# Shaping a minibinder against an RHS repeat protein

The target, an RHS repeat-associated core domain-containing protein from Enterobacterales: MAIVWDGLRLLQEIHDDVPLTYVYSDQDSYDPLARIDGISDPEIYWFRNQPNGLPERLTDAEGELRWEAQNSAWGKLLRETPLQTPEYAQNLRMQGQYLDRETGLHYNLFRYYDPDCGRFAQQDPIGLAGGINLHQ

The starting minibinder, 68 residues long: PLSRPSPETRARWLAVYIELLREDVRSPNRISRPELRRAIRKTLRYIRDLPAPLRRELRARLREVARQ

Computed backbone of the complex, before any changes:
């Protein structure tokens, strides 16, 4: 898997040559609008987010619910229900953060956020094999 | 009840997707011509529901990709 960043925002996740491409509400927003899965036979998923930009639901092009989350007040993913597609997990959290499912921490390019206690910390990248740099 | 995104929002993702397709057709591992034709047909279906100015703009961009 490879990750492509556009500044501080996740642009793509590439899984076995299948790109998942993120579309945001505007150039300055961390609120995802959509994820495009693939190129030759694309699937579009629409984000429904909480007011703070935290993803709560995904629907497909026909409006069918495909993913739903139960989030804590601090943005922890408490429960998720992949009702069917999408084939690939939904890892975006609030404010451009990416869920590291091995640690449960959220990261952006500068630091890790712990959703169990609502604190940020500065750390070296965890789970990054030299393909993505964190900037301070 | 999850509402359909606005025409502007739908046009935005289509513009992003058409650019992805353009980049792919210029790459060494580009999709096949049959796959490209299928992708174009599916994209035209999404474009059809947009207001005329947006439809014309996106169709023009998609037509350029088809010439690749």

The binder lays an N-terminal loop and two helices across the target's strands and loops. The strands offer hydrophobic side chains, including Val23, Leu33, Ile36, Ile44 and Trp46. One target loop presents Ile39, Ser40, Asp41 and Pro42, and another carries Glu62 and Gly63.

All structures here are modeled, so every effect on binding is a prediction rather than a measurement. Each trial mutates the template, meaning the best design so far, and only an improved variant replaces it.

## The first helix and its flanks

What does T9E+Y17L do to the predicted strength of the complex? It strengthens it, and the variant becomes the template. In the binder's first helix, Glu9 keeps threonine's contact with target Leu33 but loses Trp46. Binder Leu17 still meets target Ile36 and Pro42, while giving up tyrosine's packing and backbone hydrogen bond with Ile39. These losses do not explain the gain, and neither mutation can be credited alone.

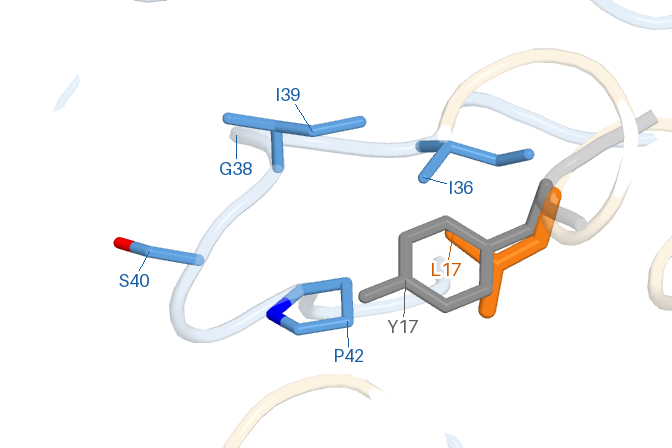
Y17L near target Ile36, Ile39 and Pro42, with the old side chain gray, the new one orange and target residues blue. Here and below, any dashes link polar atoms that lie close in one sampled model; the text follows the consensus of the predictions, so the two can differ.

Does R4Y+R38T lose or gain affinity relative to the template? It is predicted to lose affinity. In the binder's N-terminal loop, Tyr4 grazes target Trp46 as well as the Arg48 that arginine skims. In the second helix, Thr38 stays near target Ser40 but no longer reaches Asp41. Removing positive charge near an acidic surface may hurt, though all these contacts are faint.

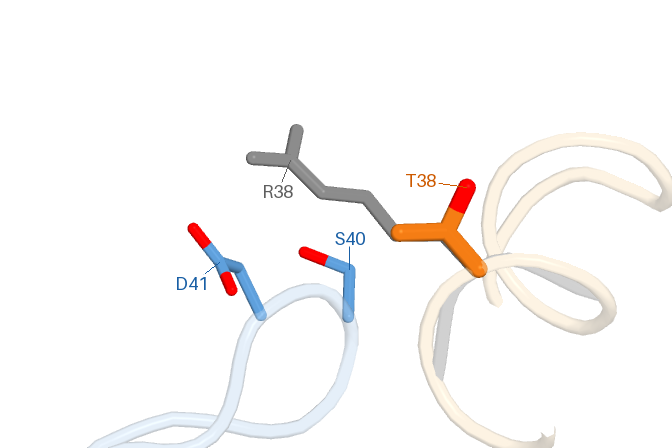
R38T beside target Ser40 and Asp41.

Briefly, how does W13A+L17Y affect binding? It greatly improves predicted binding, and both mutations enter the template. Binder Trp13 spreads over target Leu33, Ala34, Ile44 and Trp46, whereas alanine touches only Trp46. Binder Tyr17 regains its packing and backbone hydrogen bond with target Ile39. A small residue at 13 may let the helix settle more comfortably while tyrosine secures the target loop, but their contributions are not separated.

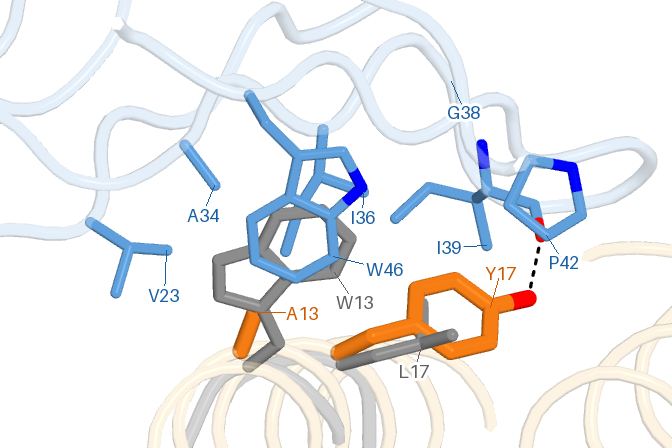
W13A+L17Y among target Ile36, Ile39, Pro42 and Trp46.

Does L14A+Y17F bring about stronger binding than the template's? No, computed binding is about equal, so the template stays. Binder Ala14 loses leucine's light touch on target Ile44. Binder Phe17 keeps the ring contacts with target Ile36, Ile39 and Pro42 but has no hydroxyl to bond with the backbone. That bond appears dispensable here, although new contacts from the second helix may compensate.

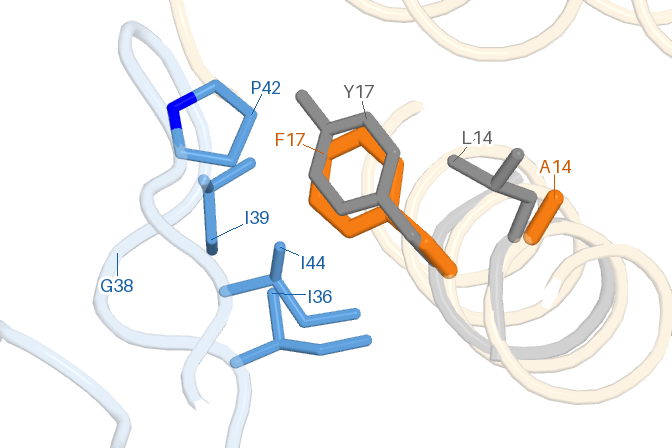
L14A+Y17F with target Ile36, Ile39, Pro42 and Ile44.

## The N-terminal loop and the strand surface

In the model, does R4P tighten or loosen the complex? Neither, to any notable degree. In this template, binder Arg4 donates a hydrogen bond to the backbone of target Glu62, while proline merely brushes target Arg48. The bond may be worth little, or proline's stiffening of the loop may offset its loss.

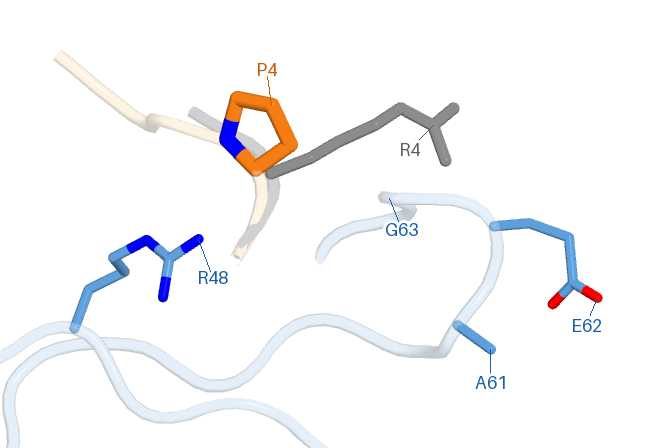
R4P near target Arg48 and Glu62.

Is L20A better, worse or the same as the template for binding? It is predicted to be about the same. Leu20, in the binder's first helix, rests against target Thr21 and Ile39, and alanine retains only a trace of the Ile39 contact. Binder Leu21 now meets Ile39, perhaps covering for its shortened neighbor.

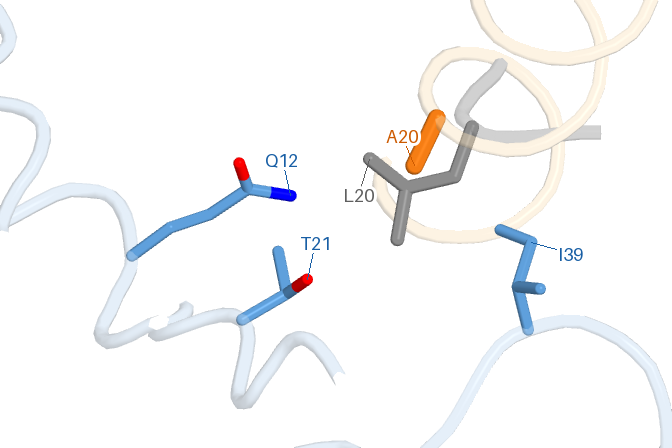
L20A facing target Gln12, Thr21 and Ile39.

What does A13F+V16Y do to the modeled strength of the complex? It weakens it severely. In the template, binder Ala13 sits against target Trp46, and binder Val16 against target Val23 and Ile36. The variant cannot be placed reliably on the target, so its contacts are unknown. Two added aromatic rings on one helical face plausibly crowd the strands.

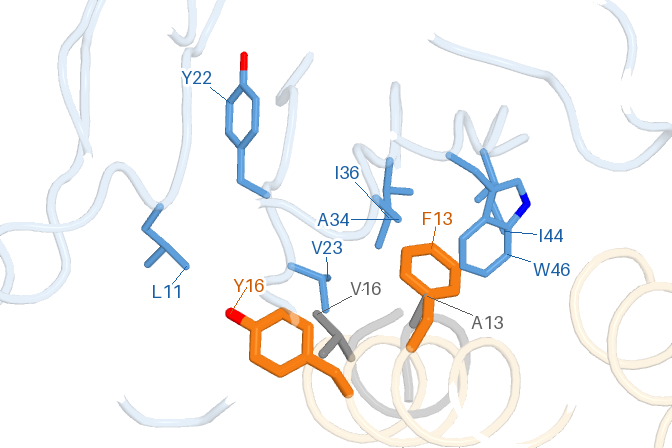
A13F+V16Y with target Val23, Ile36 and Trp46.

Does R4L lose or gain affinity relative to the template? It gains predicted affinity and is carried forward. Leucine trades arginine's hydrogen bond to the target Glu62 backbone for packing against that residue. Nearby, binder Leu2 gains a backbone hydrogen bond with target Gly63, and binder Pro5 reaches target Leu33. This lone mutation earns the credit, possibly because a branched nonpolar side chain seats the whole loop better.

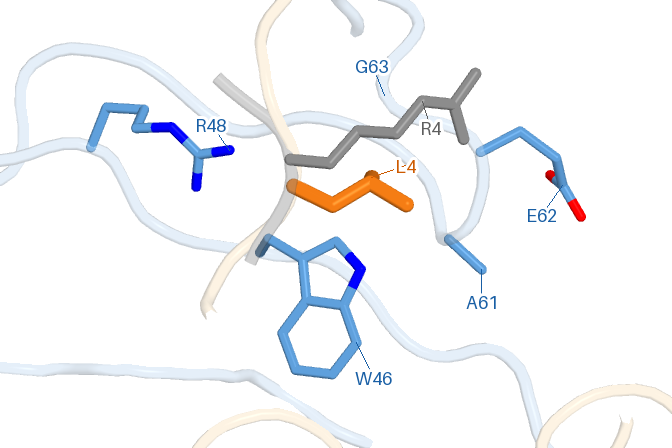
R4L beside target Arg48, Ala61, Glu62 and Gly63.

## The second helix and its partners across the interface

In short, what does A13K+K42M mean for binding? It sharply impairs predicted binding. The template's Ala13 touches target Trp46, and its Lys42, in the second helix, forms salt bridges with target Asp41 and Glu43. No dependable arrangement emerges for the variant. A long, charged side chain at 13 probably suits the hydrophobic strands poorly, though methionine's inability to form salt bridges may also matter.

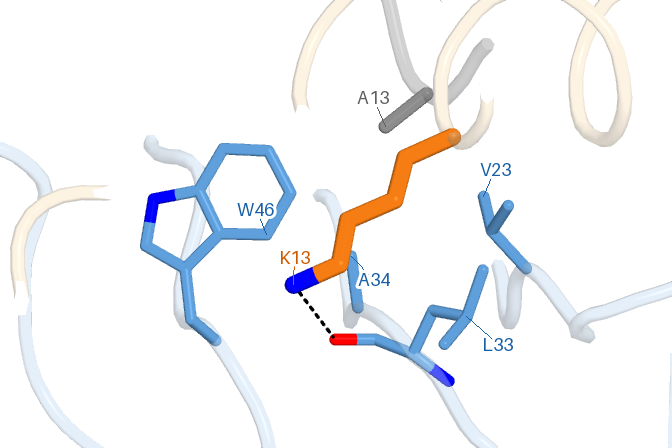
A13K among target Val23, Leu33, Ala34 and Trp46.

Does L4R+K42M produce stronger binding than the template's? No, predicted binding weakens. Binder Arg4 loses leucine's packing with target Glu62. Binder Met42 still touches target Pro42 but lacks lysine's salt bridges and its hydrogen bond to the Pro42 backbone. Undoing the favorable R4L could account for the decline, so the cost of methionine is uncertain.

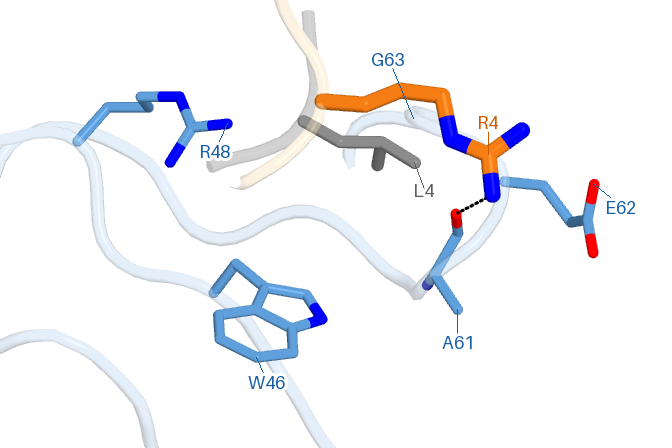
L4R near target Arg48, Ala61 and Glu62.

Does R12A+K42R tighten or loosen the modeled complex? It leaves it essentially unchanged. In the binder's first helix, Ala12 abandons arginine's hydrogen bonds to the backbone of target Tyr24, Ser25 and Asp26. Binder Arg42 keeps the interactions with target Pro42 and Glu43 but drops the bridge to Asp41. Such polar contacts may yield little net benefit because water competes for them.

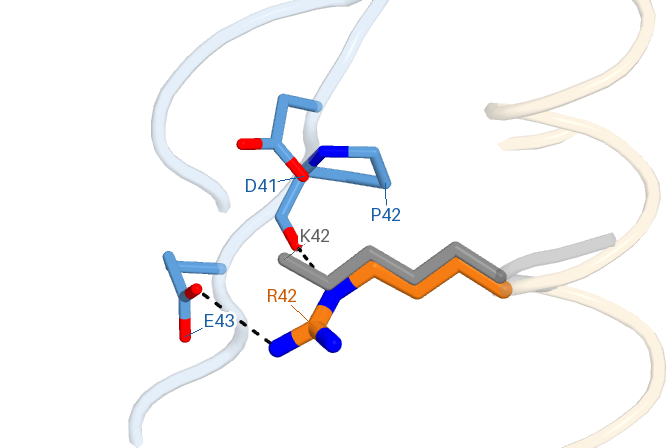
K42R beside target Asp41, Pro42 and Glu43.

Is L20H+A39Y better, worse or the same for binding? Far worse, by prediction. Binder His20 keeps target Thr21 but loses Ile39. In the second helix, Tyr39 extends alanine's contact with target Ser40 to Ile39 and Pro42, while binder Tyr17, Asp24 and Ile31 each lose packing against that loop. Since position 20 tolerates alanine, a wedging tyrosine is a reasonable suspect, although histidine could carry its own penalty.

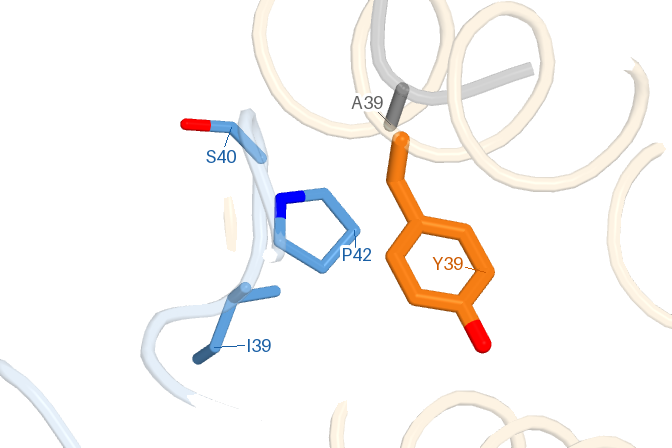
A39Y against target Ile39, Ser40 and Pro42.

What does V16A+K42Q do to the computed strength of the complex? Nothing notable. Binder Ala16 touches target Val23 just as valine does. Binder Gln42 stays against target Pro42 without lysine's salt bridges or hydrogen bond, suggesting that a positive charge there is optional.

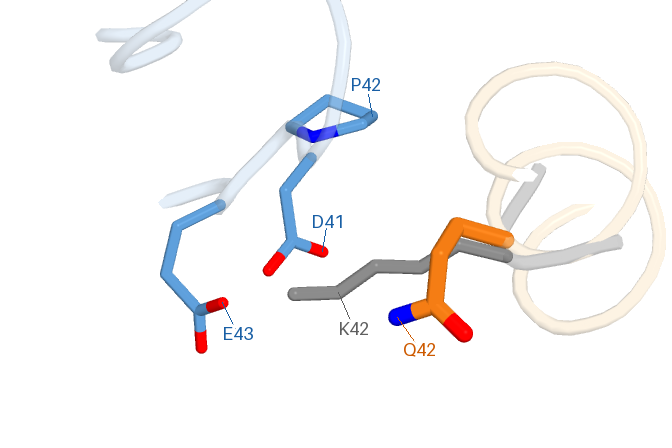
K42Q with target Asp41, Pro42 and Glu43.

## The rim of the site

Does R12H+D24M bring about stronger binding? No, predicted binding roughly matches the template's. Of arginine's backbone hydrogen bonds, binder His12 retains the one to target Tyr24. Farther along the first helix, Met24 takes over aspartate's contact with target Ile39, and the more hydrophobic pairing brings no evident advantage.

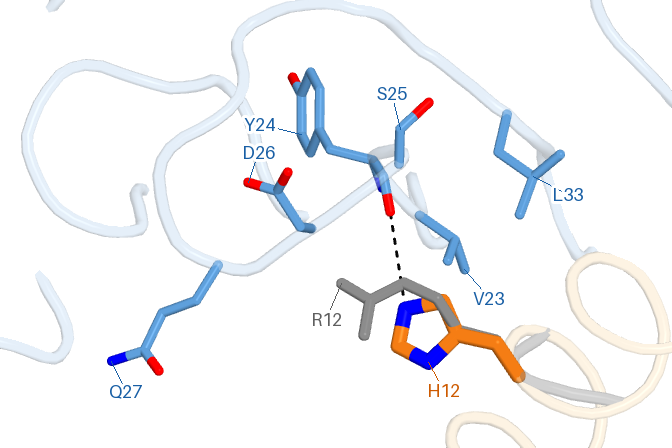
R12H near target Tyr24, Ser25 and Asp26.

In the model, does E9L tighten or loosen the complex? Neither. Binder Leu9 keeps glutamate's contact with target Leu33 and adds Ser25. Charged and nonpolar side chains fare alike, perhaps because both supply a short hydrocarbon stretch to lie against Leu33.

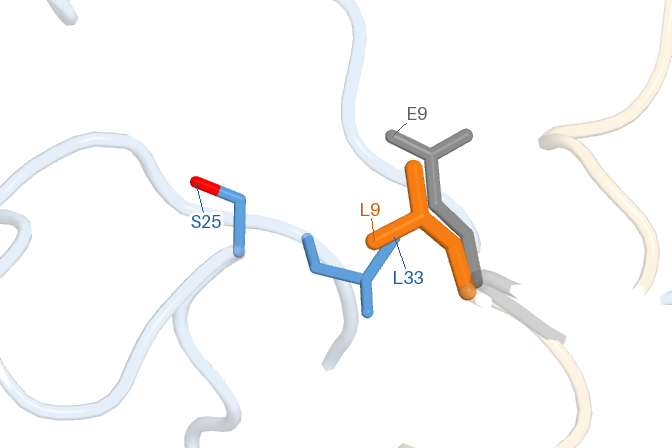
E9L beside target Ser25 and Leu33.

Is L2E+R12Y better, worse or the same as the template? Its expected affinity is about the same. In the binder's loop, Glu2 preserves leucine's contacts with target Thr59 and Gly63 and adds salt bridges to Arg48 and Arg57. Binder Tyr12 exchanges arginine's hydrogen bonds for packing against target Val23. The effects may cancel, or both may be small.

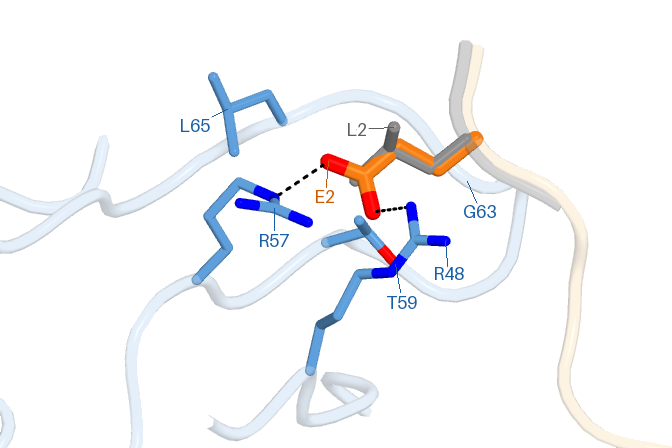
L2E among target Arg48, Arg57, Thr59 and Gly63.

Briefly, how does P1K affect binding? It has no appreciable predicted effect. Binder Pro1 only skims target Glu62, Gly63 and Glu64, whereas lysine lies along them and hydrogen-bonds to the Glu62 backbone. A chain end may be too mobile to profit from these contacts.

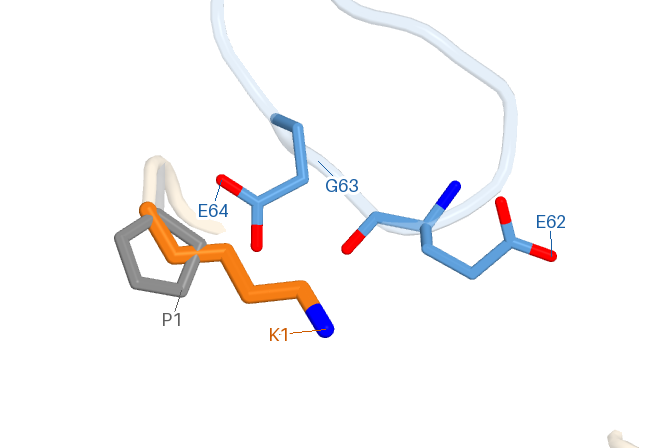
P1K alongside target Glu62, Gly63 and Glu64.

Does D24G+A39S bind better than, worse than or the same as the template? Worse, in the prediction. Binder Gly24 loses aspartate's contact with target Ile39, and binder Leu20 also slips off that residue. Binder Ser39 keeps alanine's contact with target Ser40 and adds a hydrogen bond to its backbone. Glycine may loosen the first helix and leave Ile39 less covered, but serine's share cannot be separated.

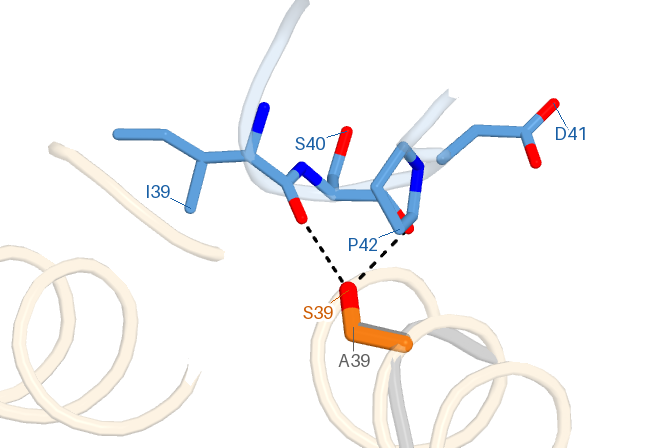
A39S near target Ile39, Ser40 and Pro42.

## The whole interface

The best design overall carries R4L+T9E+W13A, with Tyr17 restored, and is predicted to bind far better than the start.

Its sequence: PLSLPSPEERARALAVYIELLREDVRSPNRISRPELRRAIRKTLRYIRDLPAPLRRELRARLREVARQ

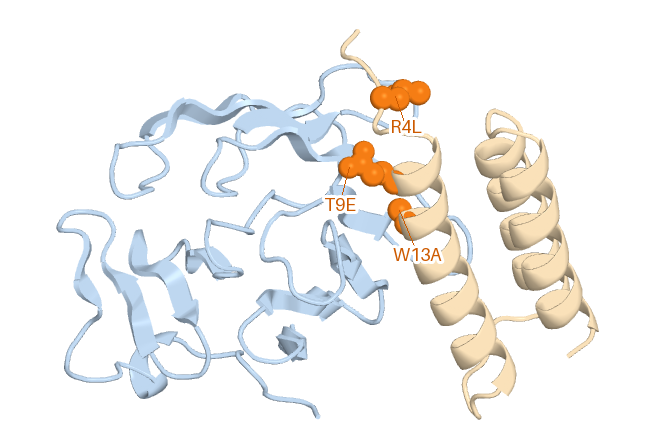
The final complex, with the target pale blue, the binder pale orange and side chains that differ from the start as orange spheres.

The predictions favor a first helix that pairs a small Ala13, against target Trp46, with an aromatic residue at 17, against target Ile36, Ile39 and Pro42. In the N-terminal loop, they prefer leucine at 4 to arginine or proline, with its side chain resting on target Glu62. Around target Ile39 and Ser40, they favor keeping alanine at binder position 39 and a side chain at 24 that reaches Ile39, whether aspartate or methionine.

Binder positions 1, 2, 9, 12 and 42 accept varied chemistry, and added polar contacts there bring no clear predicted gain. The changes to avoid, each seen only in paired mutations, are aromatic bulk at 13 and 16 together, lysine at 13, tyrosine at 39, glycine at 24, and tyrosine at 4 with threonine at 38. In these models, the target appears to reward an uncrowded fit more than additional contacts.